Student: Which target is this, and what are the two sequences?

Tutor: The target is a DUF5659 domain-containing protein, possibly one domain of it, and the binder is an antibody Fv. H: marks its heavy chain, L: its light chain, and residues without a prefix belong to the target. Numbering runs sequentially along each chain. Every structure and every binding effect here is calculated, not measured.

Target sequence: MNNKESKVIVTDKTQLIYLTSKGIKPNDVNRVGNQVQVTYNYDEYFKKANLDFMTDSQFKDYRMAEKTVEQLLRTTI

Starting binder: VH: QVQLVQSGAEVKKPGASVKVSCKASGYTSNFYFMHWVRQAPGQGLEWIGEFLILTPLANYNEKFKSKATMTVDTSTNTAYMELSSLRSEDTAVYYCASEHLDDSSGALDYWGQGTLVTVSS VL: DIQMTQSPSSLSASVGDRVTITCSASSSISYVYWYQQKPGKAPKLLIYDTSKLASGVPSRFSGSGSGTDYTFTISSLQPEDIATYYCQQLYGNYLTFGQGTKVEIK

The predicted pose of the binder on its target:
């Protein structure tokens, strides 16, 4: 079945930490240039954890605040 | 500040195994690589492998895949490297070194003090 | 695997001399890293991303290069610079060091 052979690459630090906290096991880690790429099976456990991550308002609010702080640091001496 | 503190020197006979530890402090997350590097007496640096502490997944130098096993205990922030079937040519100082990933990577920013493993008949 | 060929293997120079060490990759790479190792000590990062100085590293150290050819320079050699110097690259999942260059004072 295509789902059992499907893989997904995750590169976002916050997402990687979240998936790990939910016990989602990765397949391998690879480098493309300086980017670290972690590969997961695109299975029901990953899909649920990833959906929860993408839709969780706490993480959404945190990511918005992170971008705001990042902009402030760039414009501060 | 990040510090890497390694276990003490070991003297082993050929055929034995040894486990070297590397305790990390000063990291705020497990999103970093721990590397292991060896240096035989009077020789250059030789990379053994890397271990992404968060996952934890390893990539080995092919030369060392059957020789070295890297592990981590995240509850104590301690990385381990076990060397099996020791031979005299495995006599070397073994370093742990960490790679910070938040901006750009590829640099071994912090190094342990080294662990001398001597293999003698 | 990408091999890193470092040259020279050793050199002797006087205090104040300009010292140049080269590192050649067997195929094109993006970045090189330079380390200093004094006898009995762990290596210390000097240069990252080819040309950027690590924190606390004196400005007499510099790096440059692209593609396959990279250069490390000490603009004015000091007695405390006696050490062995290594280049390093990281390509895919494989890290390679050059063979090292031993720098001595005449």
């Amino acid at each position: 079945m295509n789902n059992k052979e499907s893989k997904v690459i995750v590169t976002d630090k916050t997402q990687l930490i979240y998936l790990t906290s939910k016990g989602i096991k990765p397949n391998d880690v690879n480098r493309v240039g300086n980017q670290v790429q972690v590969t997961y099976n695109y299975d029901e456990y990953f899909k649920k954890a990833n959906l929860d991550f993408m839709t969780d308002s706490q993480f959404k609010d945190y990511r918005m605040a992170e971008k705001t702080v990042e902009q402030l640091l760039r414009t501060t001496i | 500040q990040v510090q890497l503190v390694q276990s003490g020197a070991e003297v082993k006979k050929p055929g034995a195994s040894v486990k070297v530890s590397c305790k990390a402090s000063g990291y705020t997350s497990n999103f970093y690589f721990m590397h292991w590097v060896r240096q035989a007496p009077g020789q250059g640096l030789e990379w053994i492998g890397e271990f992404l502490i968060l996952t934890p997944l390893a990539n080995y130098n092919e030369k060392f895949k059957s020789k070295a096993t890297m592990t981590v205990d995240t509850s104590t922030n301690t990385a381990y490297m076990e060397l099996s079937s020791l031979r005299s040519e495995d006599t070397a100082v073994y370093y742990c070194a960490s790679e910070h990933l938040d901006d750009s990577s590829g640099a071994l920013d912090y190094w342990g003090q080294g662990t001398l493993v001597t293999v003698s008949s | 695997d990408i091999q890193m060929t470092q040259s020279p293997s050793s050199l002797s120079a006087s205090v104040g001399d300009r010292v140049t060490i080269t590192c050649s990759a067997s195929s094109s790479i993006s970045y090189v890293y330079w380390y200093q190792q004094k006898p009995g000590k762990a290596p210390k990062l000097l240069i990252y991303d080819t040309s950027k100085l690590a924190s606390g590293v004196p400005s007499r150290f510099s790096g440059s290069g692209s593609g396959t050819d990279y250069t490390f320079t000490i603009s004015s050699l000091q007695p405390e610079d006696i050490a062995t110097y290594y280049c390093q690259q990281l390509y895919g999942n494989y890290l390679t060091f050059g063979q090292g260059t031993k720098v001595e004072i005449k």

Student: The first round is H:F31D + H:H35D, both in CDR-H1. What do the old residues do?

Tutor: H:Phe31 rests against the target's Lys13 and Leu16, while H:His35 only grazes Arg31. The pair is predicted to weaken binding, so the starting design stays the reference. H:Asp31 forms a salt bridge with Lys13 but no longer covers Leu16, and H:Asp35 has no steady contact. Losing the greasy ring may outweigh the new charge pairing, though the two swaps can't be separated.

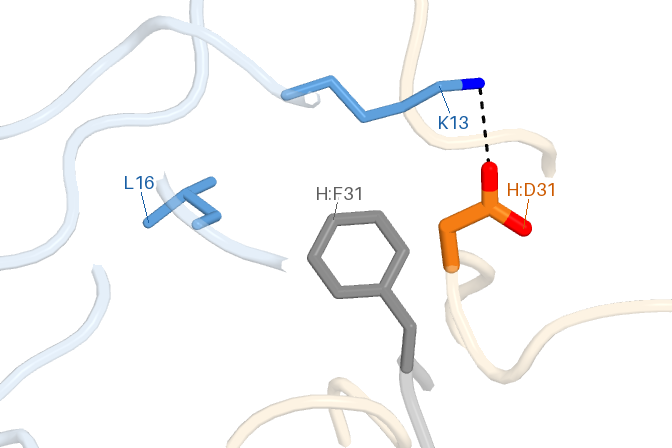
H:F31D in close-up, old side chain gray, new one orange, with the target's Lys13 and Leu16 in blue. Dashes in these pictures mark polar contacts in a single prediction; some don't hold up in repeat predictions, and the text doesn't count them.

Student: Next is H:S104D + L:G92I, one swap in CDR-H3 and one in CDR-L3. Do those positions touch the target?

Tutor: Hardly. H:Ser104 has no steady contact, and L:Gly92 sits at the edge of Arg31. Predicted affinity is lower with both swaps, and neither is kept. The new side chains make no firm contacts of their own: H:Asp104 comes near Asn34 and L:Ile92 stays near Arg31. Neighboring L:Asn93 gains packing against Asn30. These contacts don't explain the loss.

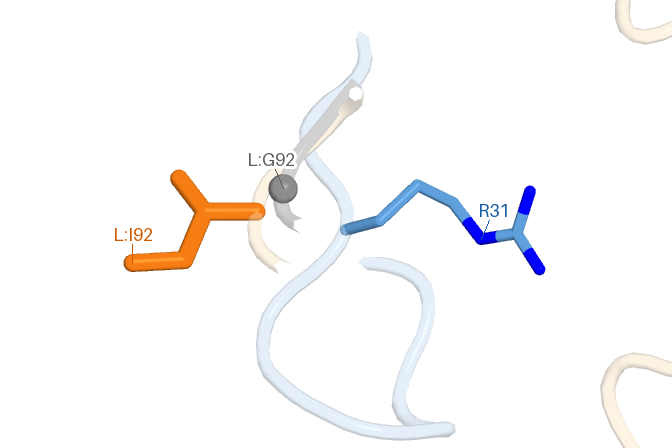
L:G92I in close-up, with the target's Arg31.

Student: What about H:N59L + L:G92Q? H:Asn59 is in CDR-H2, and its side chain hydrogen-bonds to the backbone of Val29.

Tutor: Yes, and L:Gly92 again has only a slight touch on Arg31. This combination is computed to be unfavorable, so the reference is unchanged. H:Leu59 replaces the hydrogen bond with packing on Val29, H:Leu57 loses its contact with Asn27, and L:Gln92 lies close to Arg31 and Gly33 without gripping either. A greasy side chain can't replace the lost polar bond, which may be part of the cost, but L:G92Q could contribute too.

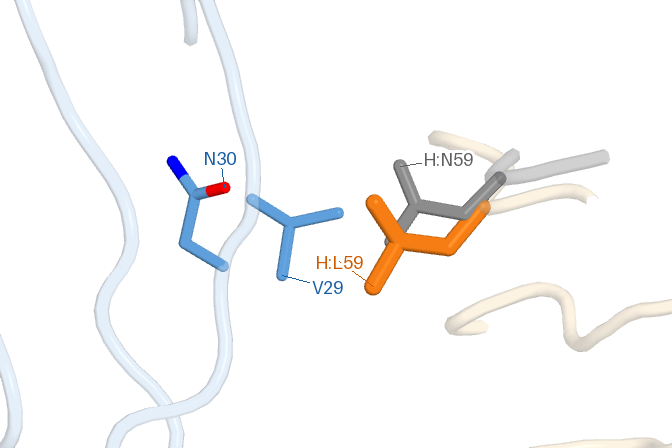
H:N59L in close-up, with the target's Val29 and Asn30.

Student: Now H:F31Y, back in CDR-H1, where Phe packs against Lys13 and Leu16. It adds just one hydroxyl. Does that matter?

Tutor: It is predicted to strengthen binding, and H:Tyr31 is carried forward in the new reference. The ring keeps the same two partners, Lys13 and Leu16, so the contact list doesn't show where the gain comes from. One possibility is that a ring with a polar edge suits a spot shared by a charged lysine and a greasy leucine.

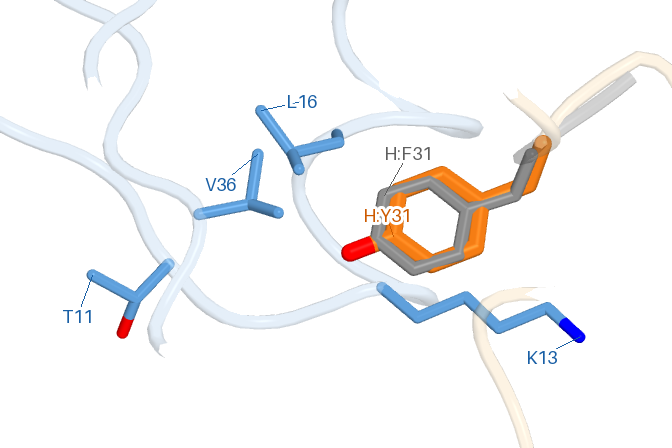
H:F31Y in close-up, with the target's Lys13 and Leu16 among the residues drawn.

Student: The next round is H:E99L + L:L90S. Both old residues meet Arg31, don't they?

Tutor: They do: H:Glu99, in CDR-H3, through a salt bridge, and L:Leu90, in CDR-L3, by packing. Predicted affinity is much lower with the double swap, which is dropped. H:Leu99 still packs on Arg31 but can't pair with its charge, and L:Ser90 merely skims Arg31 and Gly33. H:Leu57 also loses Asn27. The missing negative charge is a likely contributor, though this round alone can't divide the blame.

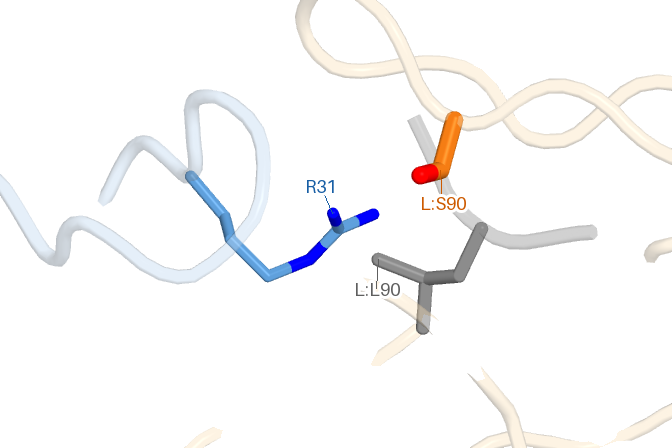
L:L90S in close-up, with the target's Arg31.

Student: L:Y31Q swaps an aromatic ring in CDR-L1 for a polar chain. What is the Tyr doing there?

Tutor: In the current reference it has only light contact with Asn34. The swap is predicted to leave binding about where it was, so it isn't adopted. L:Gln31 touches Asn34 just as lightly. With so little contact before or after, this spot probably asks little of its side chain.

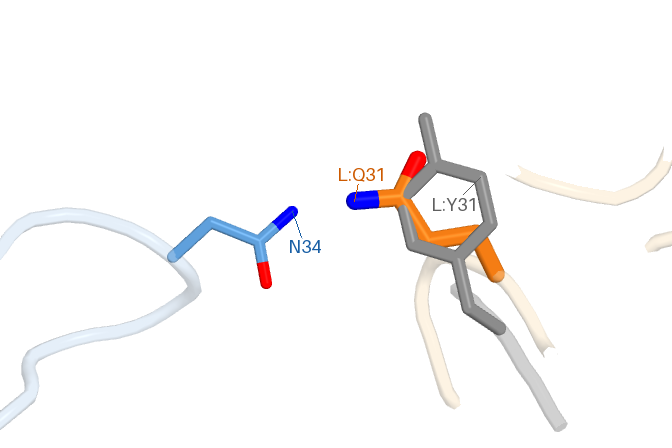
L:Y31Q in close-up, with the target's Asn34.

Student: Then H:T55I in CDR-H2. H:Thr55 packs on Pro26, so would a greasier side chain suit it?

Tutor: The swap is computed to be strongly unfavorable, and Thr stays. H:Ile55 does pack on Pro26 and adds Val38, while H:Leu57 loses its contact with Asn27. That one lost contact seems too small to account for such a large drop, so the cause remains open.

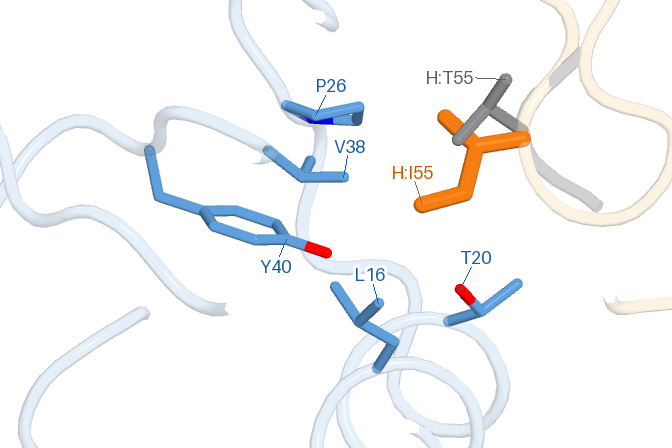
H:T55I in close-up, with the target's Pro26 and Val38 among the residues drawn.

Student: H:L57D comes next, also in CDR-H2. How much does that Leu cover?

Tutor: A lot: it packs on Pro26, Asn27, Asp28 and Val29. The swap is predicted to weaken binding severely, and H:Leu57 remains. The model doesn't settle on a reliable placement for the variant, so its new contacts can't be read. Putting a charged group where a greasy one was buried, and near the like-charged Asp28, is a plausible reason.

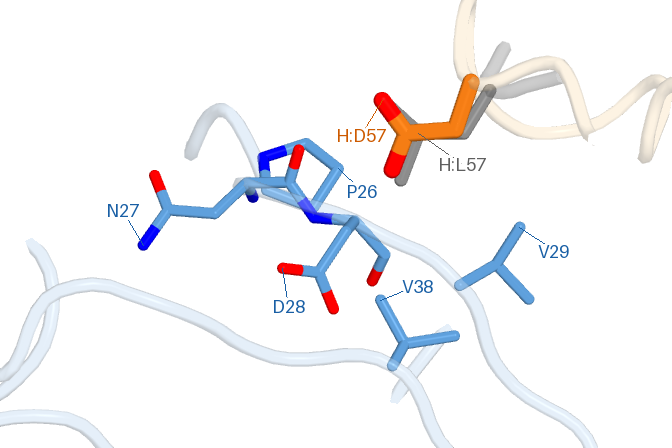
H:L57D in close-up, with the target's Pro26, Asn27, Asp28 and Val29 among the residues drawn.

Student: H:E99Y returns to the salt bridge with Arg31, this time on its own. Could a Tyr stand in for the Glu?

Tutor: Only partly, it seems: predicted affinity is lower, and the Glu is kept. H:Tyr99 makes a hydrogen bond to Arg31, and L:Gly92 gains a backbone-to-backbone hydrogen bond with Gly33. Even so, a neutral Tyr can't offset the positive charge of Arg31 as Glu does, which probably accounts for the loss.

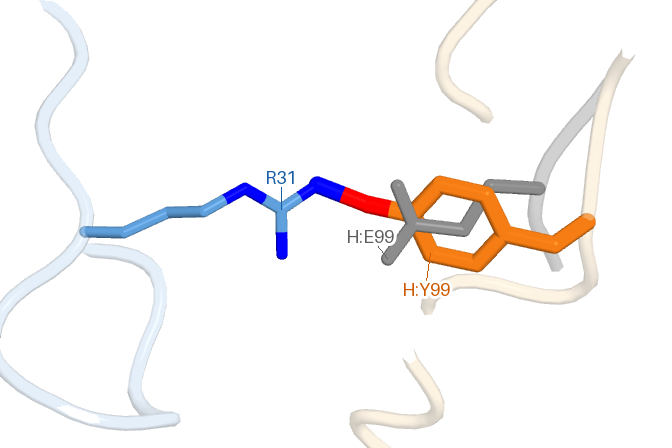
H:E99Y in close-up, with the target's Arg31.

Student: How about H:L52I in CDR-H2? The two side chains have the same atoms, just branched differently.

Tutor: In the reference, H:Leu52 has only marginal contact with Val29 and Val38. Yet the swap is predicted to weaken binding by a wide margin, and it isn't kept. No trustworthy arrangement emerges for H:Ile52, so there are no new contacts to compare. Size and greasiness are unchanged, which leaves side-chain shape as a possible reason, but nothing here confirms it.

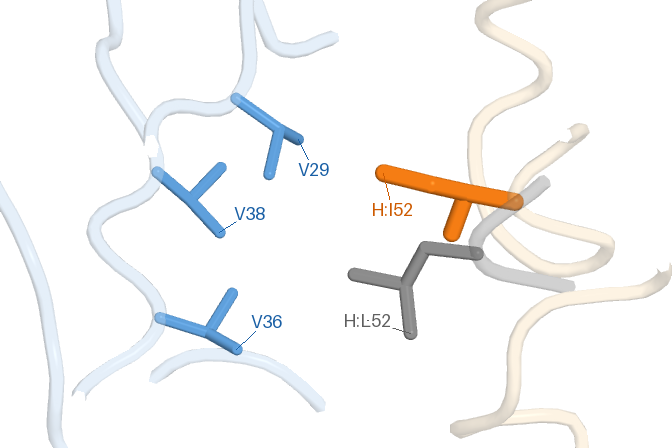
H:L52I in close-up, with the target's Val29 and Val38 among the residues drawn.

Student: The next round is H:Y31F + H:S105L. The first swap undoes H:F31Y, doesn't it?

Tutor: It does, at the ring over Lys13 and Leu16. H:Ser105, in CDR-H3, just brushes Arg31 and Asn34. Together the swaps are computed to be unfavorable, so H:Tyr31 and H:Ser105 both stay. H:Phe31 holds the same two residues, and H:Leu105 packs broadly on Asn34, Gln35 and Val36. The return to Phe may explain some of the loss, given the earlier gain from Tyr; the effect of H:S105L alone is unknown.

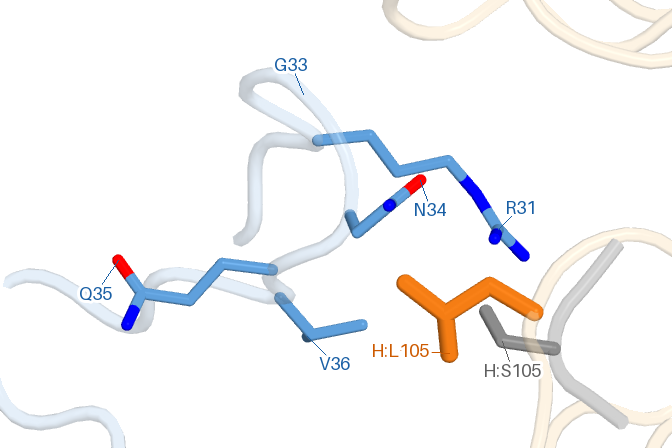
H:S105L in close-up, with the target's Asn34, Gln35 and Val36 among the residues drawn.

Student: H:E99W tries another aromatic opposite Arg31. What happens when the salt bridge gives way to a large ring?

Tutor: Predicted affinity falls sharply, and H:Glu99 holds its place. The model finds no dependable pose for H:Trp99. Like the Leu and Tyr tried here, Trp lacks the negative charge that pairs with Arg31, and its bulk may add to the problem.

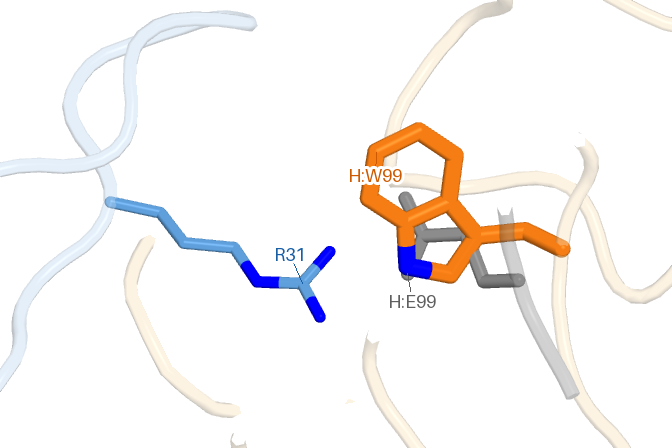
H:E99W in close-up, with the target's Arg31.

Student: What about H:L101Y, also in CDR-H3? The Leu packs on Val36.

Tutor: The swap is predicted to weaken binding greatly, and the Leu is retained. On paper H:Tyr101 does more: it packs on Leu16 and Val36 and hydrogen-bonds to the backbone of Val36, while H:Leu52 gains packing on Val29. The contacts therefore don't explain the loss. The larger ring may fit poorly, but that is a guess.

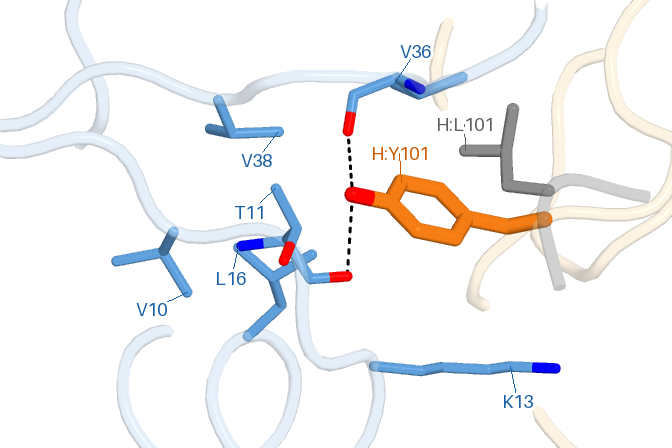
H:L101Y in close-up, with the target's Leu16 and Val36 among the residues drawn.

Student: H:H100D sits right beside it. Does H:His100 touch the target at all?

Tutor: It has no steady contact. Still, the swap is computed to be favorable, and H:Asp100 joins H:Tyr31 in the reference. The Asp has no steady contact either, so the contacts offer no explanation. A longer-range pull between its negative charge and the target's positive residues is possible, but unproven.

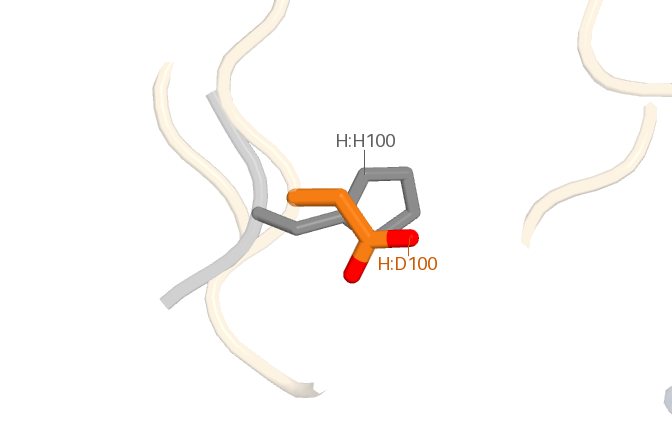
H:H100D in close-up, with no target residue near enough to be drawn.

Student: Then H:L101F + L:G92F, two rings at once. The old residues are the Leu on Val36 and the Gly at the edge of Arg31?

Tutor: Right. The pair is predicted to weaken binding heavily, and neither swap is kept. H:Phe101 packs on Lys13, Leu16 and Val36. L:Phe92 packs on Asn30, and its backbone hydrogen-bonds with that of Arg31. Contacts appear elsewhere too, but H:Leu54 loses Leu16 and Thr20, and L:Asn93 loses its hydrogen bond to the backbone of Arg31. Two bulky rings may be displacing useful neighbors, and their shares can't be told apart.

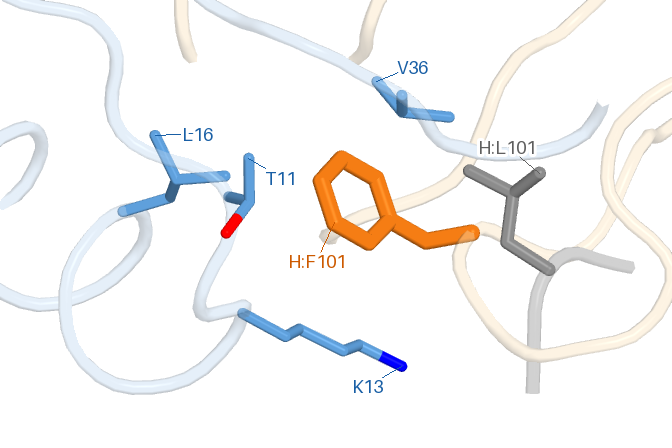
H:L101F in close-up, with the target's Lys13, Leu16 and Val36 among the residues drawn.

Student: H:Y31Q keeps a polar group on Lys13 and Leu16 but removes the ring. Is polarity enough?

Tutor: Apparently not: predicted affinity is far lower, and H:Tyr31 stays. The variant has no pose firm enough to interpret. Gln lacks the broad aromatic face that both Phe and Tyr offer Lys13 and Leu16, which is the likeliest reason.

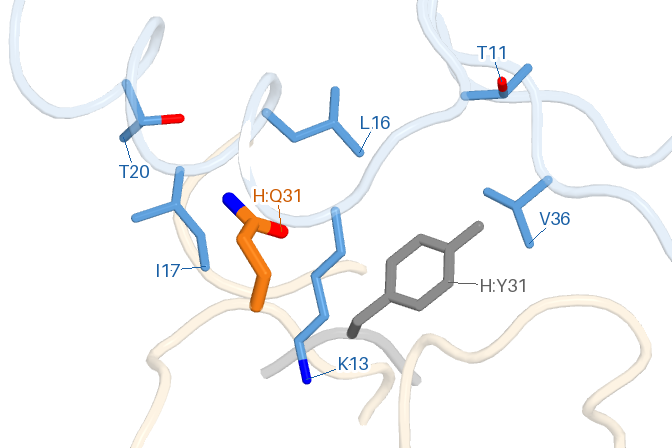
H:Y31Q in close-up, with the target's Lys13 and Leu16 among the residues drawn.

Student: And H:S29D + H:G106K, in CDR-H1 and CDR-H3? Each adds a charge.

Tutor: The old residues do little: H:Ser29 lies near Lys13 and Ile17, and H:Gly106 near Arg31. The pair is predicted to strengthen binding, and both swaps enter the reference. H:Asp29 forms a salt bridge with Lys13. H:Lys106 packs on Asn34, and its side chain hydrogen-bonds to that residue's backbone. In exchange, H:Tyr31 loses Leu16 and L:Tyr31 loses Asn34. The new polar contacts plausibly outweigh those losses, but the gain belongs to the pair.

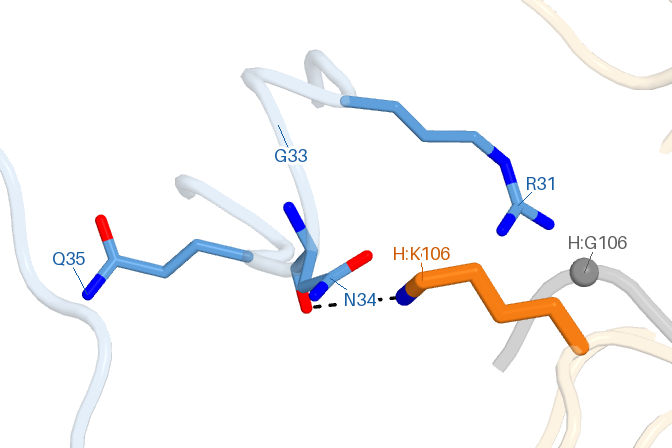
H:G106K in close-up, with the target's Asn34 among the residues drawn.

Student: So which design is best overall?

Tutor: The one now serving as the reference, with H:S29D + H:F31Y + H:H100D + H:G106K. Its predicted affinity is far higher than the starting design's.

Best design: VH: QVQLVQSGAEVKKPGASVKVSCKASGYTDNYYFMHWVRQAPGQGLEWIGEFLILTPLANYNEKFKSKATMTVDTSTNTAYMELSSLRSEDTAVYYCASEDLDDSSKALDYWGQGTLVTVSS VL: DIQMTQSPSSLSASVGDRVTITCSASSSISYVYWYQQKPGKAPKLLIYDTSKLASGVPSRFSGSGSGTDYTFTISSLQPEDIATYYCQQLYGNYLTFGQGTKVEIK

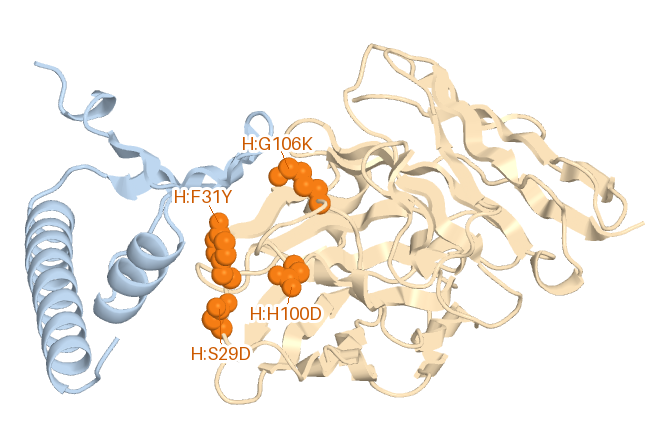
The whole final complex, target pale blue and binder pale orange, with side chains that differ from the start as orange spheres.

Student: What does this target want from a binder?

Tutor: The predictions favor matching each patch with its own chemistry. Arg31 wants negative charge: H:Glu99 pairs with it, and Leu, Tyr and Trp all do worse there, though Leu was tried only alongside L:L90S. H:Glu50 also pairs with Arg31 but was never varied.

Lys13 and Leu16 favor an aromatic at H:31, Tyr over Phe. Gln fails there, and Asp does worse in a paired round. Acids at H:29 and H:102 also pair with Lys13; the first arrived with H:G106K, and the second is untested.

The stretch from Pro26 to Val29 wants greasy cover from H:Leu57, not a charge. Nearby, H:Leu52 and H:Thr55 are best left alone, since even Ile is costly at either. H:Asn59 seems worth keeping for its bond to Val29's backbone, with some doubt because its swap was paired.

At Val36, H:Leu101 is favored over Tyr, and probably over Phe. Around Asn34, H:Lys106 looks useful, though its share of the gain is unknown, while L:31 tolerates change. L:Gly92 is safest unchanged, although each replacement came with another swap. Above all, avoid trading a well-matched side chain for a bigger one just to collect contacts: several swaps here gain contacts and still lose predicted affinity.